The target is an addiction module toxin of the HicA family, from a Gammaproteobacteria bacterium.

Target sequence: MPRLRRFSSRQLIRALQGFGFQVESMKGSHAKFVRETDEGRREVLIAPVTDPLAIGTISAIYRQASRFIPQEDLRAAFFED

Starting antibody Fv, numbered sequentially along each chain: VH: QVQLVQSGAEVKKPGSSVKVSCKASGGAINNYLYSWVRQAPGQGLEWMGWIWLGIDKANYAQKFQGRVIITADESSNTAYMELNSLKSEDTAVYYCAKRGFGTDEKTGKRQIVGLGIWGQGTMVTVSS VL: DIVLTQTPLSLPVSLGDQASISCRSSQSLLSSYGDTYLHWYLQKPGQSPKLLIYKVSNRFSGVPDRFSGSGSGTDFTLKISRVEAEDLGVYFCSQGGLLRPFTFGAGTKLELK

The predicted pose of the binder on its target:
């Protein structure tokens, strides 16, 4: 029942940066987001960052991010209260 | 690597306002969440609120609702905390802090954890 | 809303002693995802607080292994296996996630006898 937040591409980038990701590279409309753990493992997300971002795109990014970010923290950023 | 540098100490009269700045610099700035925590002399820590830079989301402790305003300037990586209608009991060191990251030993997931990066603190004294 | 009660408030020690600090929460800190957001900080005299332990038992980067945390539900403990001079200061337990407000215990001062 909670709604996914509607992000602009800039806001999405800032949300992922708040979880420690940085944009490493761009290929076309897609950004490669990377963060490293203290043990040196690379965690990678690939996402379209061209406005407007469809809700389905935001949902897919949420699903990718759930591999690396605990759901409680991730929901705080991606869902409306 | 990331450092938080706060503005200098201030002496204020009751009824006035104070605005403390917190600039993030050094290293890769990968975390845009800022929290404010204060500590009265000889006392414990008290969380005031946070702001998420660039997505227009902030949260305030109920005690400070209506008196505190937390803002940020994304272009300078600076957060601000303004406390209005100052009283003598507002005399404290005011800290900005950012959340740290840790790895969950069970899953290997890197997580946002407690307040891992702290500014040096700003003493605010409220006296007549 | 959540109250954290630390005991003792003052803990005199000799260097080389073991030290144990307790934190009790007014309600369970277990999240809906099975995590427990209980953290420990050290504030040395004249310094800002520093994160030591996150999520009950995980040492933050650069924290020596003589520090360990344990506990569950409402009862938590920080232990120092051999106190060194650099460990002196005030220890705070804390709870808080991304959306939930942080709360802190009143602190435990670790000091020389």
């Amino acid at each position: 029942m909670p709604r996914l937040r509607r992000f602009s591409s800039r806001q999405l980038i800032r949300a992922l940066q708040g979880f420690g990701f940085q944009v490493e590279s761009m290929k076309g409309s897609h950004a490669k987001f990377v963060r490293e753990t203290d043990e040196g493992r690379r965690e990678v997300l690939i996402a379209p960052v061209t406005d407007p971002l469809a809700i389905g795109t935001i949902s897919a990014i949420y699903r990718q991010a759930s591999r690396f970010i605990p759901q409680e923290d991730l929901r705080a950023a991606f869902f409306e209260d | 690597q990331v450092q938080l540098v706060q503005s200098g100490a201030e002496v204020k009269k009751p009824g006035s306002s104070v605005k403390v700045s917190c600039k993030a610099s050094g290293g890769a700035i990968n975390n845009y969440l800022y929290s404010w925590v204060r500590q009265a002399p000889g006392q414990g820590l008290e969380w005031m609120g946070w702001i998420w830079l660039g997505i227009d989301k902030a949260n305030y402790a109920q005690k400070f609702q209506g008196r505190v305003i937390i803002t940020a300037d994304e272009s300078s990586n600076t957060a601000y905390m303004e406390l209005n209608s100052l009283k003598s009991e507002d005399t404290a060191v005011y800290y900005c802090a950012k959340r740290g990251f840790g790895t969950d030993e069970k899953t290997g997931k890197r997580q946002i954890v407690g307040l891992g990066i702290w500014g040096q603190g700003t003493m605010v004294t409220v006296s007549s | 809303d959540i109250v954290l009660t630390q005991t003792p408030l003052s803990l005199p020690v000799s260097l080389g002693d073991q030290a144990s600090i307790s934190c009790r929460s007014s309600q369970s800190l277990l999240s809906s995802y099975g995590d427990t957001y209980l953290h420990w900080y050290l504030q040395k005299p004249g310094q800002s607080p520093k994160l030591l332990i996150y999520k009950v038992s995980n040492r933050f980067s650069g924290v020596p292994d003589r520090f360990s945390g344990s506990g569950s539900g409402t009862d938590f403990t920080l232990k120092i296996s051999r106190v060194e001079a650099e460990d002196l200061g005030v220890y705070f337990c804390s709870q808080g996630g991304l959306l939930r407000p942080f709360t802190f215990g009143a602190g435990t001062k670790l000091e020389l006898k």

All structures and binding outcomes described here come from computation, and none from experiment.

## Variant 1: light-chain L98R

The starting design is the first baseline. L98R replaces a CDR-L3 leucine that rests against Asp73 and Ala76 in a target helix. The variant ranks worse and is dropped. Its pose is too uncertain to interpret, so the contacts offer no explanation, although a long, charged side chain may fit this spot less well than leucine.

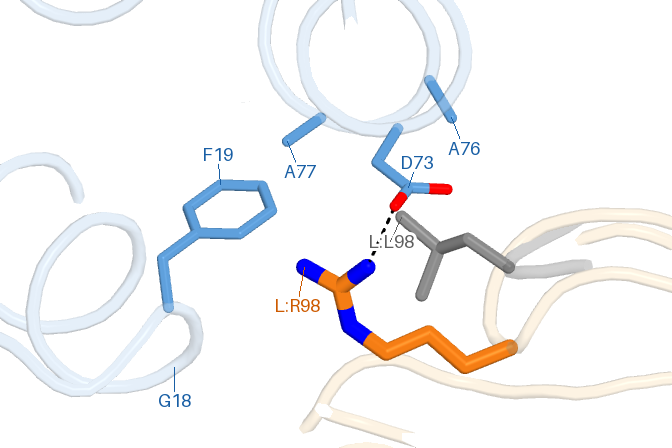
Light-chain L98R near target Asp73, Ala76 and Ala77, with the old side chain in gray, the new one in orange and target residues in blue. Each close-up shows one of several predicted models, with close polar atoms joined by dashes; some don't hold up in repeat predictions, and the text doesn't count them.

## Variant 2: light-chain L99N

The neighboring CDR-L3 residue, Leu99, contacts target Ala76. With L99N, predicted affinity rises, and the variant becomes the baseline. Asn99 only grazes target Glu72, Arg75 and Ala76, but a compact polar group plausibly suits this charged helix surface. The benefit may also be indirect: heavy-chain Ile55 now meets target Phe7 and the heavy-chain Ile112 backbone hydrogen-bonds to target Asp73, while some other CDR-H3 contacts lapse.

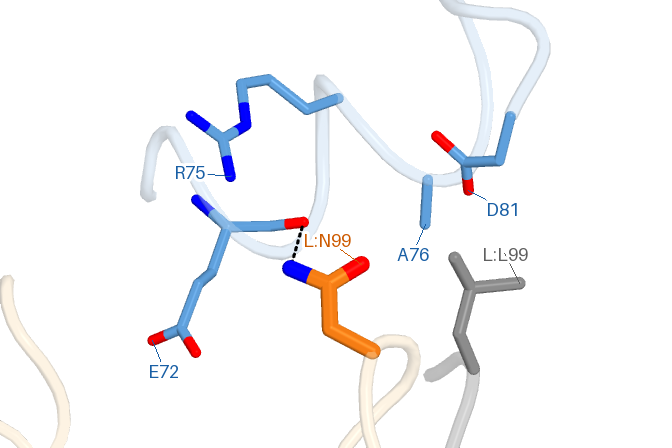
Light-chain L99N beside target Glu72, Arg75, Ala76 and Asp81.

## Variant 3: heavy-chain N31A and light-chain Y33D

N31A shortens a CDR-H1 residue that brushes target Gln17 and Gly18. Y33D replaces a CDR-L1 tyrosine that lies against target Gln71 and Glu72 and hydrogen-bonds to Arg75. The modelled interaction gets weaker, and neither substitution is kept. Ala31 has no consistent partner, and Asp33 only skims target Pro70. Trading an aromatic ring for a negative charge near target Glu72 is a plausible cause, but the substitutions are not separated here.

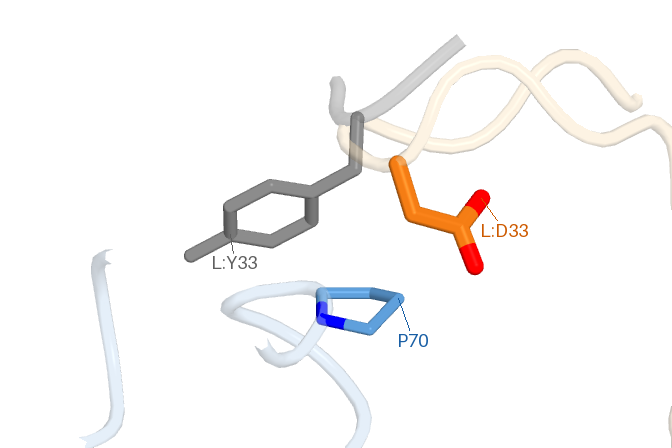
Light-chain Y33D near target Pro70, with the old binder superimposed on the new pose.

## Variant 4: light-chain N99Y

N99Y puts an aromatic ring where the baseline asparagine lightly touches target Glu72, Arg75 and Ala76. Predicted affinity falls sharply, so Asn99 stays. The variant cannot be placed reliably on the target. Since both leucine and asparagine fare better, tyrosine may simply be too large for this position.

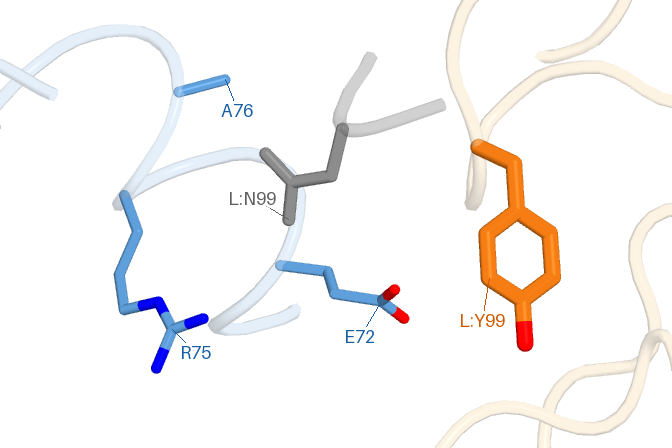
Light-chain N99Y near target Glu72, Arg75 and Ala76, with the variant superimposed on the earlier design's pose.

## Variant 5: heavy-chain I112W

Ile112 in CDR-H3 sits against target Phe19 and forms a backbone hydrogen bond to Asp73. I112W is predicted to bind more weakly and is set aside. The tryptophan keeps neither interaction, making only marginal contact with target Asp73. Its large, rigid ring probably cannot occupy the space that the branched isoleucine fills.

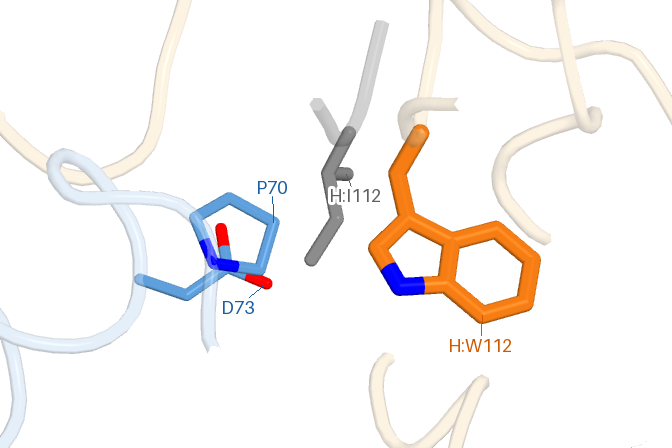
Heavy-chain I112W near target Pro70 and Asp73, with the old binder superimposed on the new pose.

## Variant 6: heavy-chain R110P

R110P alters a CDR-H3 arginine that lies along Arg35 of a target strand, forming a backbone hydrogen bond but also bringing like charges together. This variant ranks worse, leaving the baseline unchanged. Pro110 makes no lasting contact. Heavy-chain Lys109 also loses its hydrogen bond to the target Ser66 backbone, and heavy-chain Tyr32 and Glu74 no longer rest on target Arg14. Proline lacks a backbone NH and restricts loop geometry, which likely outweighs removal of the repulsion.

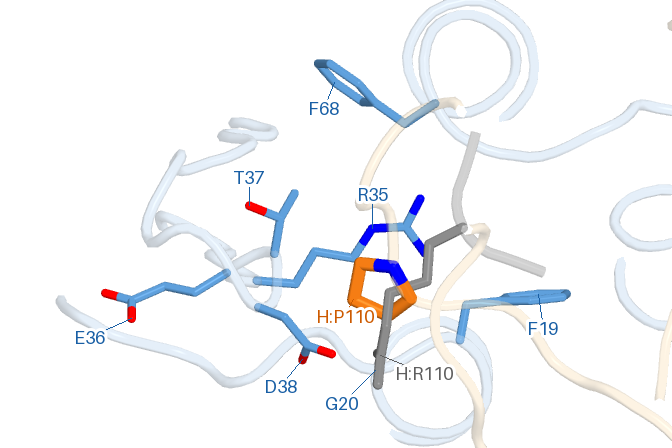
Heavy-chain R110P with target Arg35, Glu36, Thr37, Asp38 and Phe68.

## Variant 7: heavy-chain F101N

Phe101 in CDR-H3 contacts target Phe19. F101N lowers predicted affinity and is not carried forward. Asn101 finds no stable partner, and the backbone hydrogen bond from heavy-chain Ile112 to target Asp73 disappears. A small amide probably cannot replace an aromatic ring on this nonpolar patch.

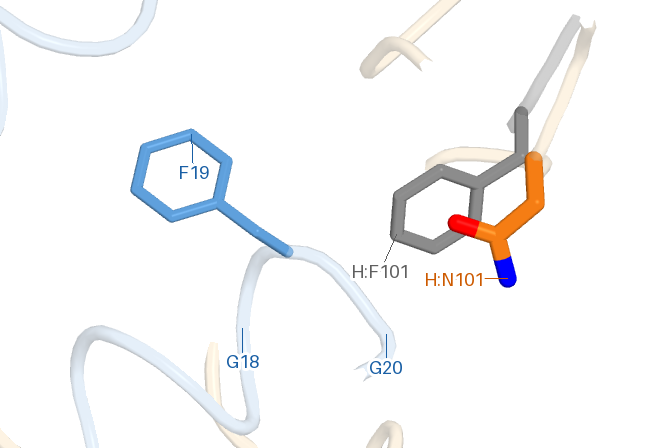
Heavy-chain F101N beside target Gly18, Phe19 and Gly20.

## Variant 8: heavy-chain Q111G

Q111G removes a CDR-H3 side chain that leans on Pro70 in a target loop. The modelled interaction gets stronger, and this variant is the new baseline. Gly111 itself has only faint contact with target Pro70 and Asp73. Next to it, heavy-chain Arg110 regains a backbone-to-backbone hydrogen bond with target Phe68 that the starting design had, although heavy-chain Glu74 loses packing with target Arg14. Glycine's small size and flexibility may let the loop settle more comfortably.

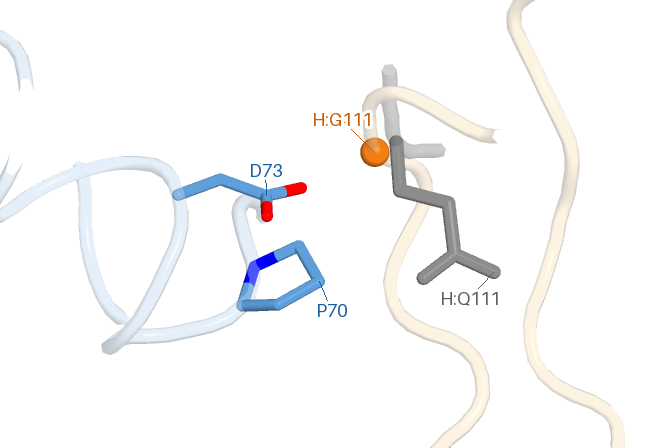
Heavy-chain Q111G near target Pro70 and Asp73.

## Variant 9: light-chain Y33N

Tyr33 in CDR-L1 now covers target Gln71, Glu72 and Arg75 and hydrogen-bonds to the last of these. Y33N ranks far worse, and the tyrosine is retained. Asn33 instead meets target Phe68 and Pro70, hydrogen-bonding to the Phe68 backbone. Light-chain Ser31 and Tyr37 lose their hydrogen bonds to target Glu72 and Asp73, respectively. Because this substitution is uncharged and made alone, it suggests that the tyrosine's ring and reach hold CDR-L1 in place on the helix.

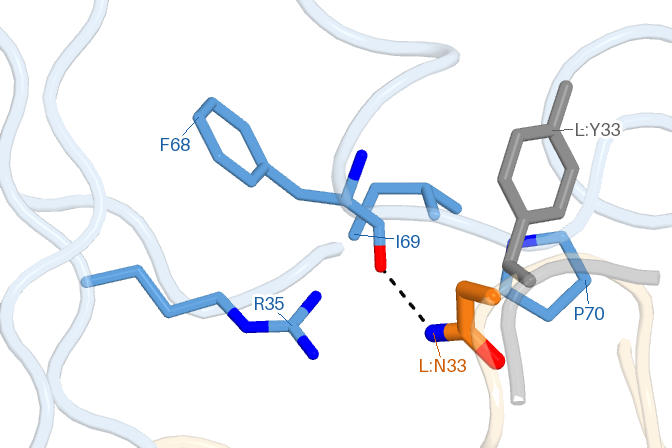
Light-chain Y33N near target Phe68, Ile69 and Pro70, with the old binder superimposed on the new pose.

## Variant 10: heavy-chain R110Q

In the baseline, CDR-H3 Arg110 makes backbone hydrogen bonds to target Arg35 and Phe68 and a salt bridge with Asp38, while lying against the similarly charged Arg35. R110Q is predicted to bind more tightly and is adopted as the baseline. Gln110 preserves both backbone bonds, rests on target Arg35 and Thr37, and hydrogen-bonds to the Asp38 backbone. Heavy-chain Thr103 also gains hydrogen bonds to target Asp38, while heavy-chain Lys57 loses its bond to the target Phe79 backbone. A slender, neutral side chain probably relieves the repulsion without disturbing the loop, more than compensating for the salt bridge.

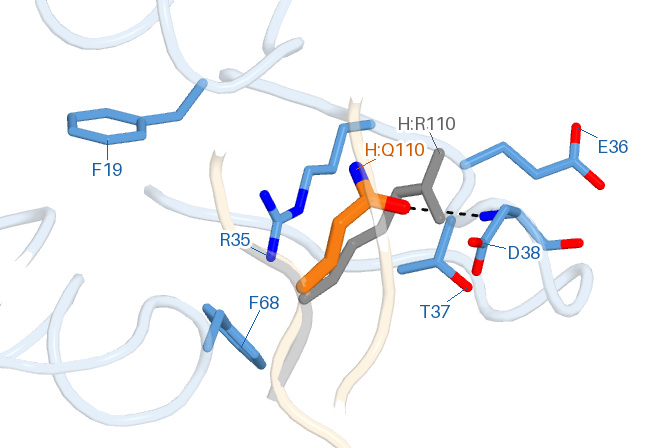
Heavy-chain R110Q with target Arg35, Thr37, Asp38 and Phe68.

## Variant 11: heavy-chain I55V

I55V trims a CDR-H2 isoleucine that contacts target Phe7, Arg14, Ala15 and Ala77 and makes a backbone hydrogen bond to Arg5. Predicted affinity is essentially unchanged, and the baseline keeps Ile55. Valine retains the hydrogen bond and sits against target Arg5, Phe7 and Ala77, while heavy-chain Trp52 trades target Ala15 and Gly18 for Ala76. Either branched hydrophobic residue appears adequate.

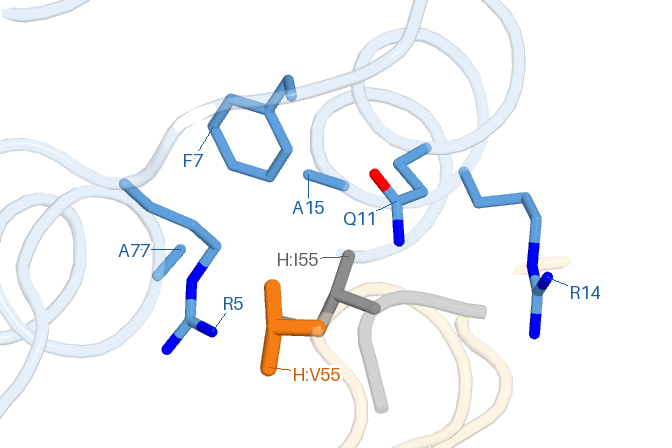
Heavy-chain I55V among target Arg5, Phe7, Arg14, Ala15 and Ala77.

## Variant 12: heavy-chain K109L

Lys109 in CDR-H3 runs along target Phe68, Ile69 and Pro70 and hydrogen-bonds to the Ser66 backbone. K109L ranks about level with the baseline and is not taken up. Leu109 still contacts target Phe68 and Pro70, but the Ser66 bond is gone, as is the backbone bond between heavy-chain Gln110 and target Phe68. Nonpolar contact may matter more here than the lysine's charge.

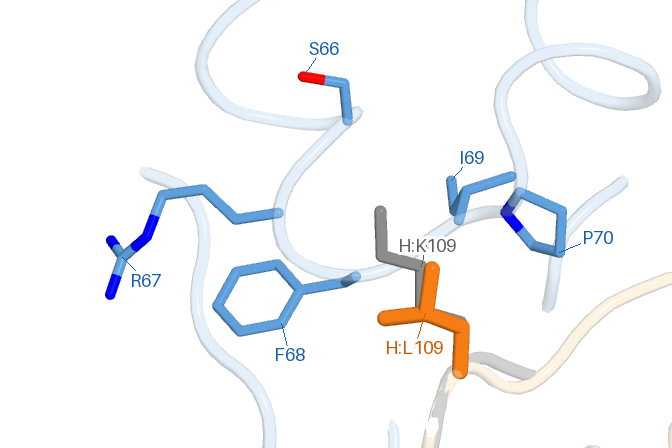
Heavy-chain K109L beside target Ser66, Phe68, Ile69 and Pro70.

## Variant 13: heavy-chain F101Y and light-chain D35S

F101Y adds a hydroxyl to the CDR-H3 ring lying over target Gly18, Phe19 and Gly20. D35S removes a CDR-L1 negative charge close to target Glu72. The modelled interaction is about as strong as before, so the baseline stands. Tyr101 keeps the ring contacts and adds hydrogen bonds to the backbone of target Gly18 and Gly20, while Ser35 scarcely reaches target Glu72. These apparently favorable changes bring no net gain, and their separate effects are unknown.

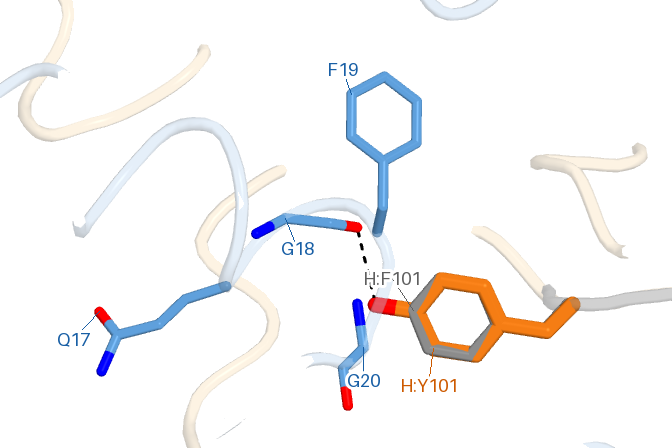
Heavy-chain F101Y over target Gly18, Phe19 and Gly20.

## Variant 14: light-chain S31A

S31A removes the CDR-L1 hydroxyl that hydrogen-bonds to target Glu72. Predicted affinity holds steady, and Ser31 remains in the baseline. The alanine is left with only slight contact to that glutamate. The hydrogen bond seems to contribute little, perhaps because water can satisfy the same groups.

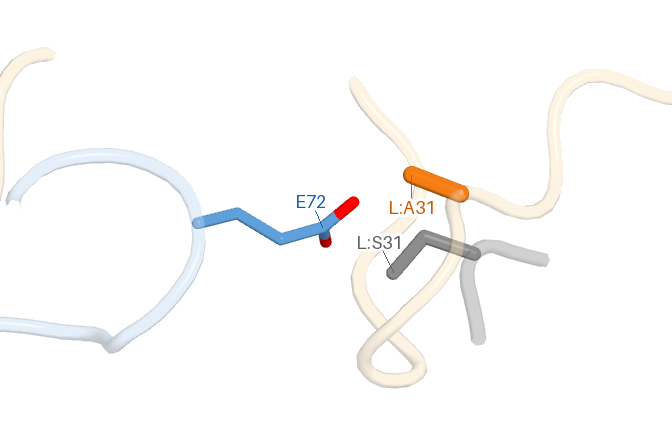
Light-chain S31A beside target Glu72.

## Variant 15: heavy-chain N31A and Y32D

Both substitutions lie in CDR-H1, where Asn31 currently has no persistent target contact and Tyr32 rests against target Arg14. The pair ranks better and is carried into the baseline. Ala31 now contacts target Gln17, Asp32 has no regular partner, and heavy-chain Asp56 loses a hydrogen bond to target Gln11. These contacts do not readily explain the gain. Longer-range attraction between Asp32 and target Arg14 is possible, but neither substitution can be credited alone.

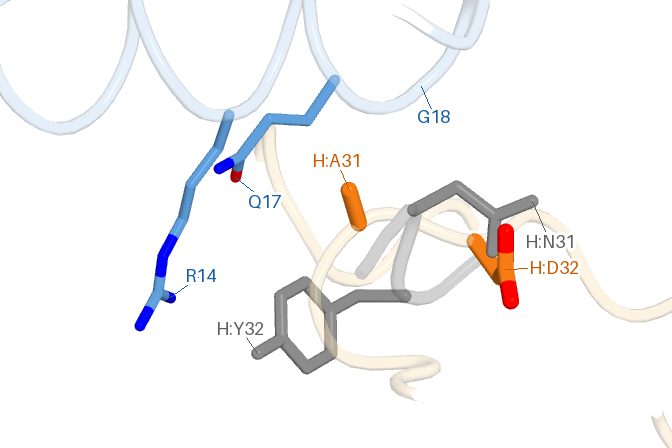
Heavy-chain N31A and Y32D near target Arg14, Gln17 and Gly18.

## Variant 16: heavy-chain Q110W

Q110W replaces the CDR-H3 glutamine that lies on target Arg35 and Thr37 and hydrogen-bonds with Arg35, Asp38 and Phe68. The variant is predicted to bind much more weakly and is discarded. Trp110 keeps the Arg35 backbone bond and contacts target Arg35, Thr37 and Asp38, but loses the bonds to Asp38 and Phe68. Heavy-chain Thr103 and Ile112 also lose backbone bonds to target Asp38 and Asp73, respectively, although heavy-chain Arg99 gains a bond to the target Gly18 backbone. The bulky ring probably displaces the loop as a whole.

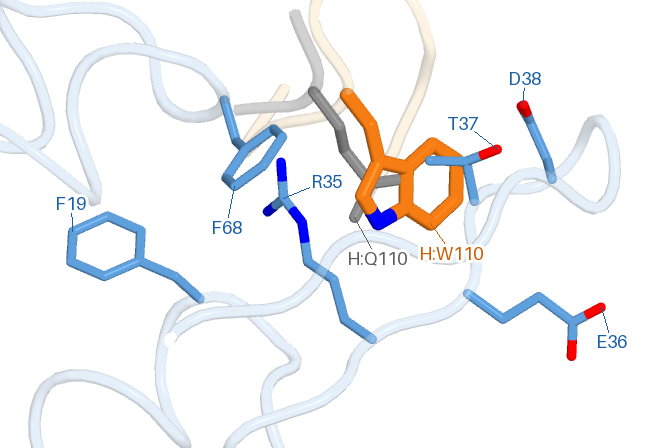
Heavy-chain Q110W with target Arg35, Thr37, Asp38 and Phe68.

## Final design

Variant 15 is the best design overall, ranking far better than the start with a confidently predicted interface. It carries heavy-chain N31A, Y32D, R110Q and Q111G and light-chain L99N.

Final sequence: VH: QVQLVQSGAEVKKPGSSVKVSCKASGGAINADLYSWVRQAPGQGLEWMGWIWLGIDKANYAQKFQGRVIITADESSNTAYMELNSLKSEDTAVYYCAKRGFGTDEKTGKQGIVGLGIWGQGTMVTVSS VL: DIVLTQTPLSLPVSLGDQASISCRSSQSLLSSYGDTYLHWYLQKPGQSPKLLIYKVSNRFSGVPDRFSGSGSGTDFTLKISRVEAEDLGVYFCSQGGLNRPFTFGAGTKLELK

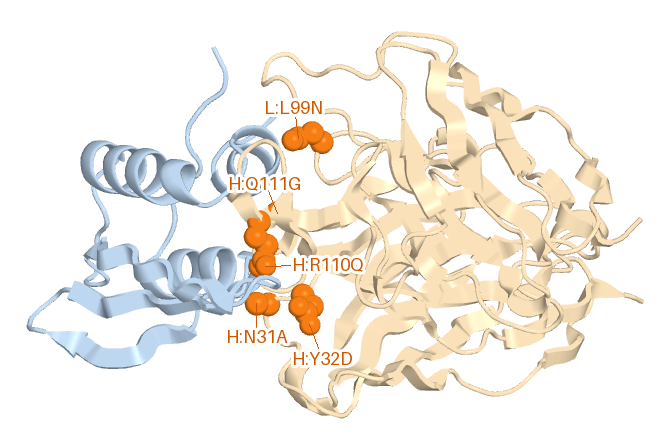
The final complex, with the target in pale blue, the binder in pale orange and side chains that differ from the start as orange spheres.

## What the predictions favor

CDR-H3 carries much of the modelled interface. At target Phe19, the predictions favor an aromatic ring at heavy-chain position 101 and isoleucine at 112. Along target Arg35, Thr37 and Asp38, they favor a slender, neutral, polar residue at heavy-chain 110, with glutamine outranking arginine, followed by glycine at 111.

On the target helix spanning Gln71 to Ala77, the preferred light-chain residues are tyrosine at 33, leucine at 98 and a compact asparagine at 99. Alanine and aspartate at heavy-chain 31 and 32 are supported only as a pair. Valine at heavy-chain 55, leucine at heavy-chain 109 and alanine at light-chain 31 leave predicted affinity about the same.

The predictions argue against bulky rings at heavy-chain 110 and 112 or light-chain 99, proline at heavy-chain 110, arginine at light-chain 98, and small polar replacements for heavy-chain Phe101 or light-chain Tyr33.